Substitutions in a minibinder against a bacterial (Fe-S)-binding protein

A tryptophan on a loop is the most distinctive residue of the site considered here, on a bacterial (Fe-S)-binding protein. Beside it, a helix and several strands present a largely nonpolar surface to an 83-residue helical minibinder. All structures and all changes in binding described here come from prediction, not measurement.

Target sequence: MEYRKKIVLRFSSRTWDKPLVYRLAREFNLQFNILKAIILPRQEGLMVMELAGTEEDYHRGVEYLLSKGVSVEPIESDIMRDEEQCVHCGACTAVCPTGALHVDRESMEVLFDPERCVACELCLKTCPTRAMRASF

Starting binder sequence: SSLARKFQAAGELIERLGRKYPMLAFMAAVVLIQIARAGGSEEALQDLLDALEAFDRGEISPQEFAERLLEIYRQVREEEEAQ

Modelled complex:
């Protein structure tokens, strides 16, 4: 039975370990599918990846990633904006790590580009009108 | 063989990359493994080497490099699915 999950990986400046990917492929027998990769300041990065294998192998692989200092967050929902509630205050743009939420300098409106979104959910807590929502 | 030397060269460049750009090194390593799993396409491996060398020499930005890695990855997957 195939266990398949999308995850967000966050890499800090000192999280590289050469055998990491090698072990994911050979010891944990995981298939991986790179969906998105976003460069962050200070040589950090966010990657959206799909991992597939047995449930046991998935959990062992995630545990290994965590042990190597890679932050792992499952993606369980899409992020959406309720356009009627958005007042374009810009608070979400300060926390969005990818620029999916950004201010259009011509209109001064906040734009949301779902294709750049990594579903980190940081904007949900920040939005004063609760316009940013997780869809089930 | 020529192919084996290219794999070794890619591995060495990825190791250097990881000291500064851990996510990009992880991503490049995933691409390298997928090339090997798909039968070791020399074209895909050369594309990866070209991207690694261009980035190592400072000729392309980190974002440009990430985009090239994704393109190579997608091409290898498409070729594997067609077989």
């Amino acid at each position: 039975m195939e266990y398949r999950k999308k995850i967000v990986l966050r890499f800090s400046s000192r999280t590289w370990d050469k055998p990491l990917v090698y072990r994911l492929a050979r010891e944990f027998n995981l298939q991986f599918n790179i969906l998105k990769a976003i460069i962050l300041p200070r040589q950090e990065g966010l990657m959206v990846m799909e991992l597939a294998g047995t449930e046991e192998d998935y959990h062992r692989g995630v545990e290994y990633l965590l042990s190597k200092g890679v932050s792992v967050e499952p993606i369980e929902s899409d992020i959406m904006r309720d356009e009627e509630q958005c007042v374009h205050c810009g608070a979400c743009t300060a926390v969005c790590p990818t620029g999916a939420l950004h201010v259009d300098r011509e209109s001064m409106e906040v734009l949301f580009d779902p294709e750049r979104c990594v579903a980190c959910e940081l904007c949900l807590k920040t939005c004063p009108t609760r316009a940013m929502r997780a869809s089930f | 063989s020529s192919l084996a030397r290219k794999f070794q060269a890619a591995g060495e460049l990825i190791e250097r990359l990881g000291r500064k750009y851990p996510m990009l090194a992880f991503m490049a390593a995933v691409v390298l493994i997928q090339i090997a799993r798909a039968g070791g396409s020399e074209e895909a491996l050369q594309d990866l080497l070209d991207a690694l060398e261009a980035f190592d020499r400072g000729e392309i930005s980190p974002q440009e490099f990430a985009e090239r890695l994704l393109e190579i990855y997608r091409q290898v997957r498409e070729e594997e699915e067609a077989q």

The binder initially lays its second helix across the target's Phe11, Trp16, Val21 and Met47, while its fourth helix meets the strand running from Phe32 to Ile39. Each variant is compared with the parent sequence, meaning the best design up to that point. Substitutions are always in the binder.

Modeling suggests that, on changing proline 22 to glycine and proline 62 to tyrosine, the binder loses much of its affinity. Pro22, at the start of the second helix, rests against the target's Phe11, Ser13 and Trp16, and Pro62 against its Ile39. The variant has no reliable bound arrangement. Added flexibility at one position or bulk at the other could be responsible, and neither substitution is kept.

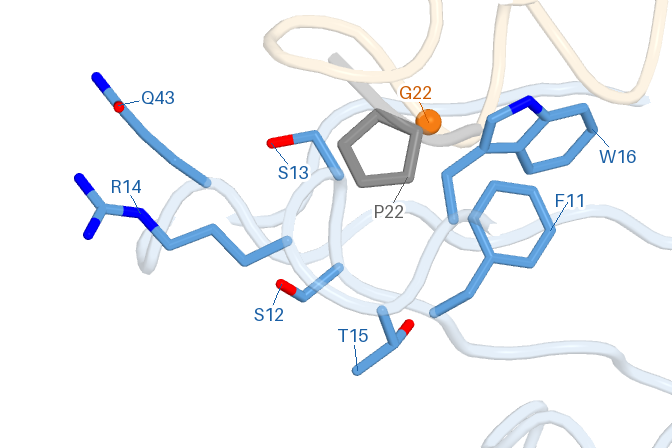
Proline 22 to glycine near the target's Phe11, Ser13 and Trp16, with the old side chain gray, the new one orange and target residues blue. The close-ups each come from a single predicted structure, whose polar contacts are dashed; the text follows the consensus of the predictions, so the two can differ.

For alanine 25 to lysine, computed binding is essentially unaltered. This second-helix position trades packing on the target's Trp16 for a hydrogen bond to the backbone of its Asp17. Gains and losses elsewhere may also offset one another, and the parent sequence stands.

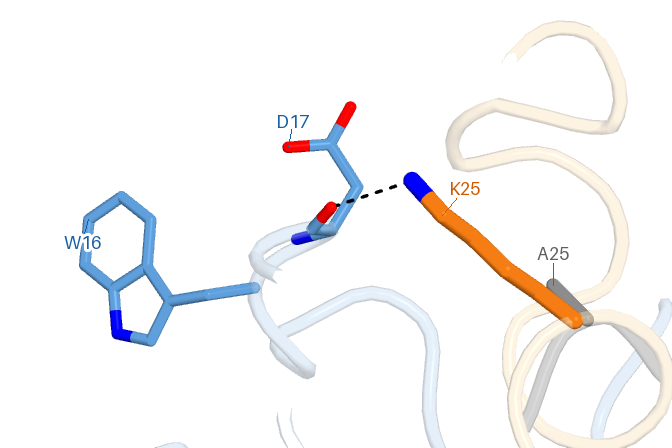
Alanine 25 to lysine, beside the target's Trp16 and Asp17.

In predicted binding, glutamine 63 to leucine with tyrosine 73 to isoleucine is a large step backward. Both lie in the fourth helix. Gln63 only grazes the target, whereas Tyr73 packs on the target's Asn33 and Ile34 and hydrogen-bonds to its Phe32 backbone. Isoleucine cannot make that bond, which may be why no convincing complex emerges, though the two effects cannot be separated. The pair is discarded.

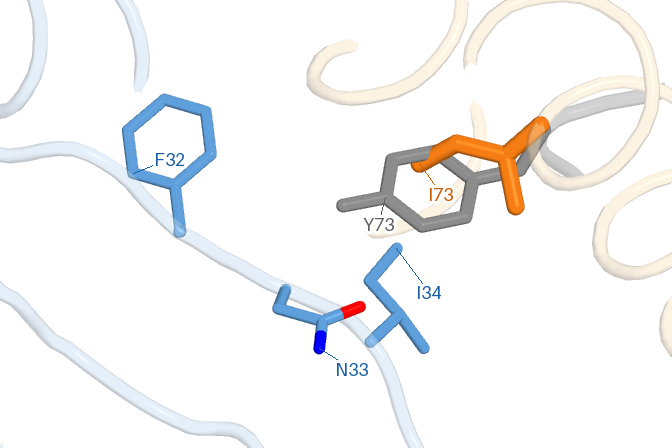
Tyrosine 73 to isoleucine, overlaid on the earlier design's pose, with the target's Phe32, Asn33 and Ile34.

Modeling suggests that, on changing proline 22 to alanine, the binder gains affinity. Of proline's target partners, alanine keeps only Trp16. In the first helix, however, the binder's Ile14 moves from Trp16 to Val21, and its Glu15 gains hydrogen bonds to the target backbone at Leu20 and Val21. A small residue that favors helices more than glycine does may let this region settle better. The variant becomes the parent sequence.

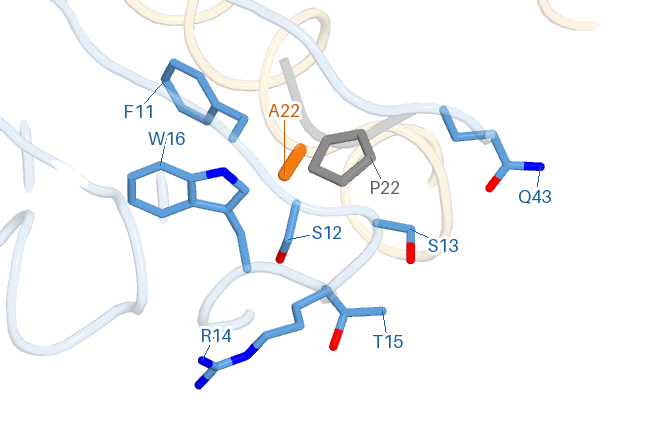
Proline 22 to alanine, against the target segment from Phe11 to Trp16.

Methionine 23 to threonine gives weaker computed binding. From the second helix, Met23 reaches the target's Phe11, Gly45, Leu46 and Met47. Threonine adds contact with Ile39 and a hydrogen bond to the Gly45 backbone, but lets go of Leu46 and Met47, and the binder shifts on the target. A short polar side chain probably underfills this nonpolar patch, and methionine stays.

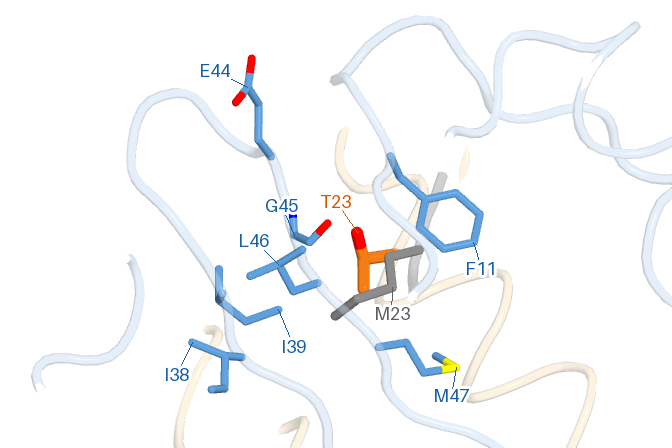
Methionine 23 to threonine, among the target's Phe11, Ile39, Gly45 and Met47.

Tyrosine 21 to histidine with alanine 66 to valine is a predicted improvement over the parent sequence. His21, in the loop before the second helix, preserves packing on the target's Gln43 and adds a hydrogen bond to its backbone. Val66, in the fourth helix, offers the target's Ile39 more nonpolar surface than alanine does. Either could help, and both are carried forward.

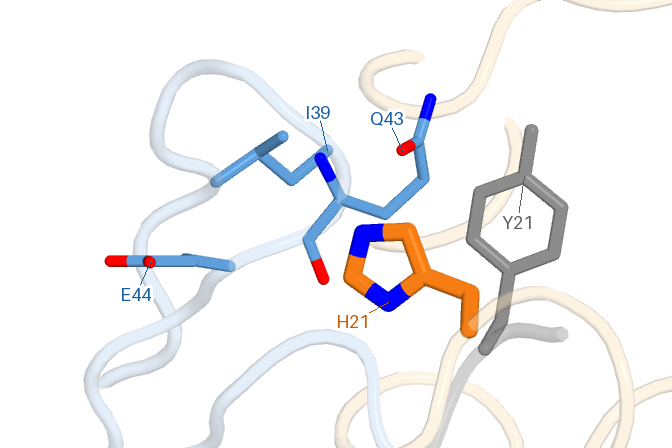
Tyrosine 21 to histidine, near the target's Ile39, Gln43 and Glu44.

On changing alanine 29 to tryptophan, the modeled binder loses affinity. Ala29, in the second helix, scarcely reaches the target's Val21, while tryptophan packs on both Val21 and Trp16. The added contact does not explain the loss, although a large ring may hinder close seating of the helix. The variant is dropped.

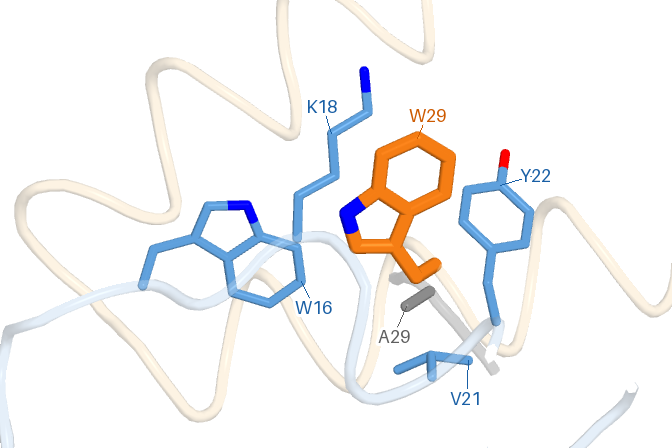
Alanine 29 to tryptophan, facing the target's Trp16 and Val21.

Computed binding is much weaker for glutamate 15 to serine with phenylalanine 26 to asparagine. Glu15 has no persistent partner in this parent sequence, but Phe26, in the second helix, sits among the target's Leu9, Phe11, Leu24, Met47, Met49 and Leu65. The variant cannot be placed on the target with confidence. A polar amide in that hydrophobic pocket is the likelier cause, though the pair does not prove it. Neither is retained.

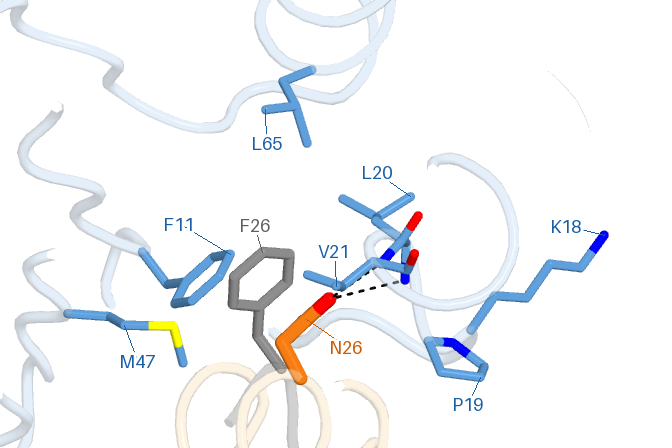
Phenylalanine 26 to asparagine, with the target's Phe11, Leu20, Met47 and Leu65.

In predicted binding, methionine 23 to phenylalanine is a step forward. The ring keeps the target's Phe11, Gly45, Leu46 and Met47 and extends to its Ala37, Ile38 and Ile39. The binder's Glu15 also recovers backbone hydrogen bonds that had lapsed. A broad, rigid, nonpolar side chain appears to fill the patch that threonine leaves partly empty, and Phe23 enters the parent sequence.

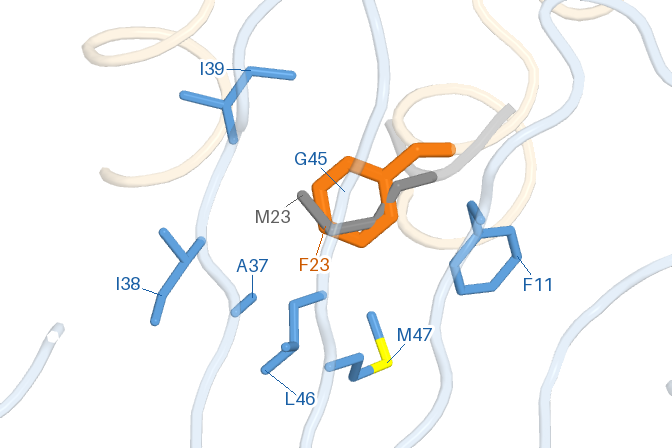
Methionine 23 to phenylalanine, among the target's Phe11, Ala37 to Ile39, and Gly45 to Met47.

Modeling suggests that, on changing glutamate 80 to alanine, the binder retains its affinity. Neither residue makes lasting contact with the target from this position late in the fourth helix, so the charge probably contributes little. The parent sequence is unchanged.

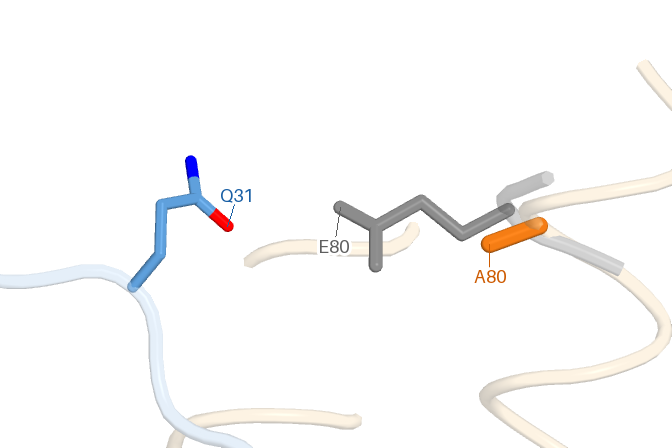
Glutamate 80 to alanine, shown with the target's Gln31.

Alanine 29 to isoleucine yields weaker computed binding. Isoleucine packs on the target's Val21, which alanine merely brushes, but the binder's Leu32 loses Val21 and its Ile33 loses the target's Leu24. Taken with the tryptophan result, this suggests that bulk here interferes with the fit of neighboring residues. Alanine remains.

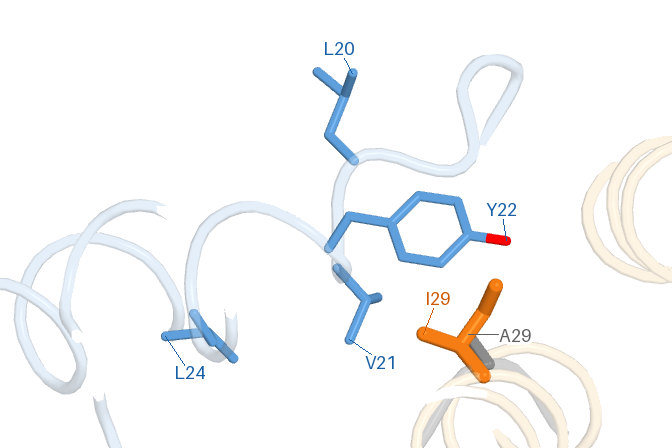
Alanine 29 to isoleucine, beside the target's Leu20, Val21 and Leu24.

Arginine 77 to tyrosine is a predicted setback relative to the parent sequence. From the fourth helix, Arg77 hydrogen-bonds to the backbone of the target's Phe32. Tyrosine instead bonds to and packs on Asn33, while the binder's distant Ile14 and Glu15 lose contacts. The flexible arginine may reach the strand's edge without disturbing the rest of the interface, and it is kept.

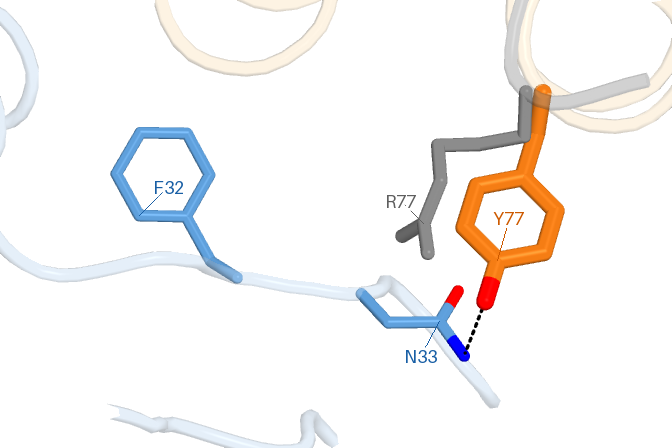
Arginine 77 to tyrosine, at the target's Phe32 and Asn33.

On changing valine 30 to isoleucine, the binder is expected to lose affinity. In the second helix, Val30 packs on the target's Phe32 and Ile34. Isoleucine keeps Ile34 but exchanges Phe32 for Val21 and Met49, and the binder's Ile14 and Glu15 again lose contacts. Even one extra carbon seems to alter how the helix sits, so valine stays.

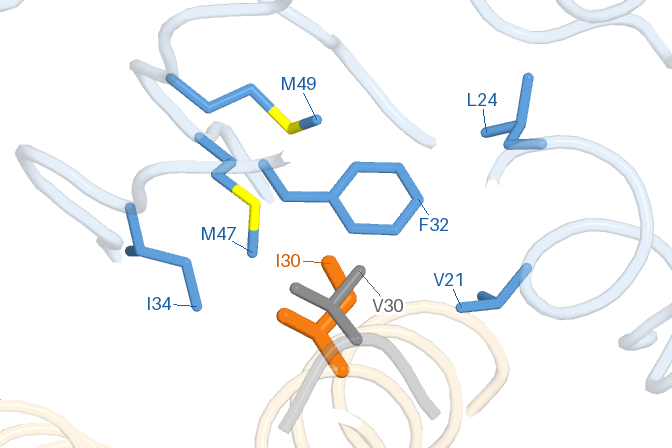
Valine 30 to isoleucine, among the target's Val21, Phe32, Ile34 and Met49.

For phenylalanine 23 to arginine, computed binding is far weaker. The ring's packing across the target's Phe11, Ile39, Met47 and their neighbors gives way to no dependable complex. Arginine has ample length, but burying its charge on a nonpolar surface is presumably costly. It is not adopted.

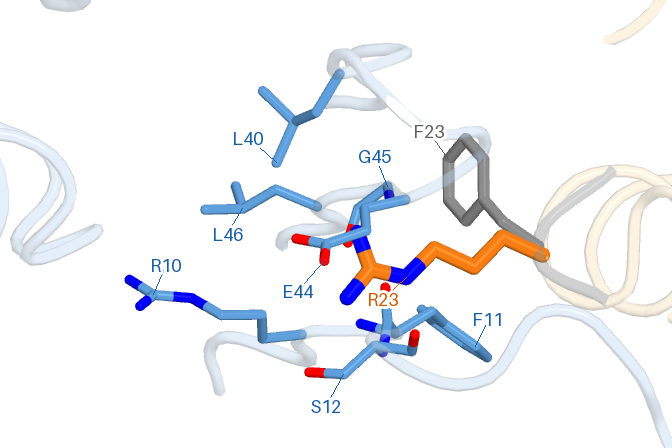
Phenylalanine 23 to arginine, superposed on the earlier design's pose, near the target's Phe11, Gly45 and Leu46.

In predicted binding, arginine 37 to phenylalanine falls far behind the parent sequence. Arg37, farther along the second helix, hydrogen-bonds to the target backbone at Phe28 and Leu30 and packs on Phe32. Phenylalanine makes only glancing contact with the target's Ala25. Backbone carbonyls at the end of a target helix suit a positive hydrogen-bond donor, which probably explains why the ring serves so poorly. Arginine is retained.

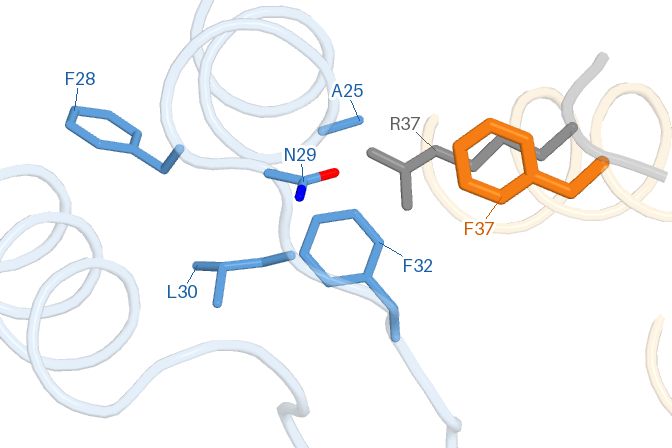
Arginine 37 to phenylalanine, by the target's Ala25, Phe28, Leu30 and Phe32.

Modeling suggests that, on changing arginine 19 to alanine, the binder keeps about the same affinity. Arg19, in the first helix, lies near the target's similarly charged Lys18, while alanine just skims its Thr15 and Trp16. Any repulsion is apparently mild, perhaps screened by water, and the parent sequence stands.

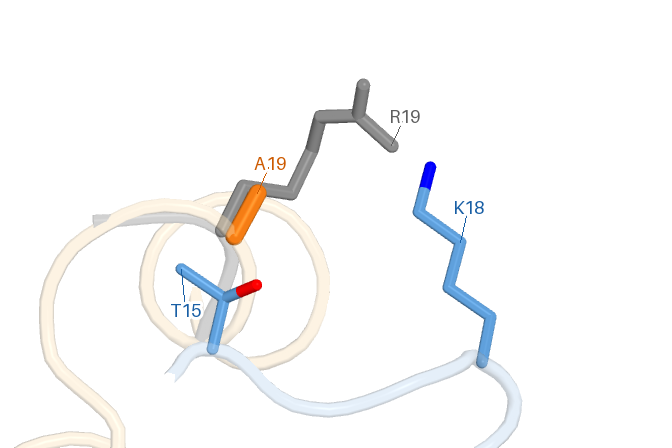
Arginine 19 to alanine, near the target's Thr15 and Lys18.

Phenylalanine 26 to methionine gives much weaker computed binding. Methionine keeps the target's Phe11 and picks up Leu20 and Val21, but loses Leu9, Trp16, Leu24, Met47, Met49 and Leu65. Since methionine is also nonpolar, this single substitution suggests that the pocket needs the ring's size and shape as well as its hydrophobicity. Phe26 remains.

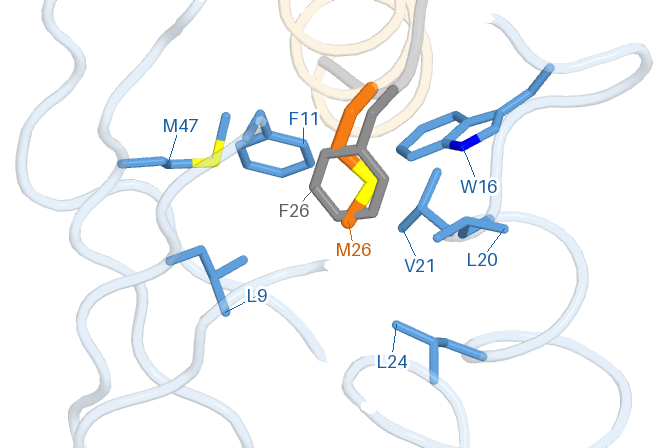
Phenylalanine 26 to methionine, among the target's Leu9, Phe11, Leu20, Val21 and Met47.

Tyrosine 73 to histidine is a predicted gain over the parent sequence. Histidine preserves packing on the target's Asn33 and Ile34, with hydrogen bonds to Asn33 and the Ile34 backbone, and packs on Phe32 instead of bonding to its backbone. The binder's Arg37 also gains a bond to the target's Ala25 backbone. A compact ring may fit this strand more closely while keeping the polarity that isoleucine lacks. His73 is carried forward.

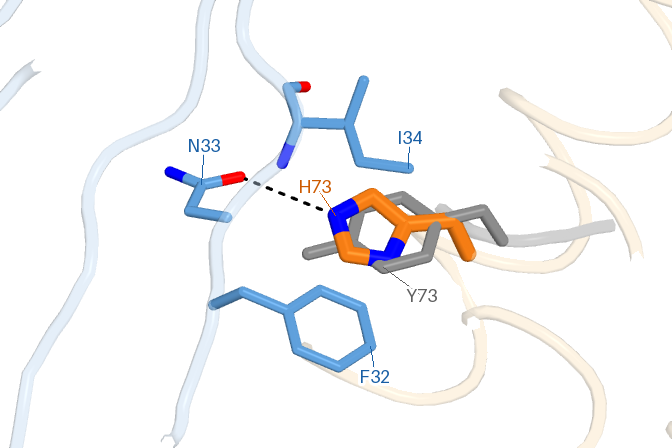
Tyrosine 73 to histidine, along the target's Phe32, Asn33 and Ile34.

The best design overall thus carries His21, Ala22, Phe23, Val66 and His73. It is predicted to bind far better than the starting binder, with a confidently modeled interface. There, the backbones of His21 and Ala22 hydrogen-bond to that of the target's Arg14.

Final binder sequence: SSLARKFQAAGELIERLGRKHAFLAFMAAVVLIQIARAGGSEEALQDLLDALEAFDRGEISPQEFVERLLEIHRQVREEEEAQ

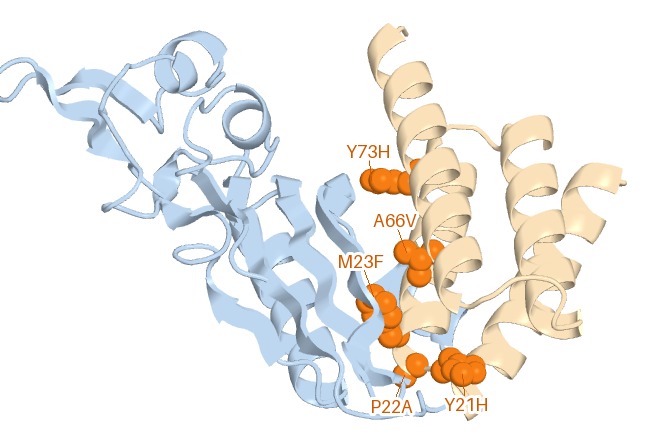
The final complex, with the target pale blue, the binder pale orange and side chains that differ from the start as orange spheres.

Against this target, the predictions favor an aromatic center, with binder Phe26 in the pocket lined by Leu9, Phe11 and Met47, and binder Phe23 spread from Phe11 to Ile39. Around it they favor small residues: alanine at binder positions 22 and 29 and valine at 30. At the edges they favor hydrogen-bonding side chains, with the binder's Arg37 at the end of the target helix and its His73 and Arg77 along the strand at Phe32 to Ile34. Binder His21 and Val66 are supported only as a pair, and positions 19, 25 and 80 tolerate the substitutions tried. The predictions argue against polar or charged side chains at binder position 23, losing the ring at 26, adding bulk at 29 or 30, and replacing either anchoring arginine with an aromatic residue.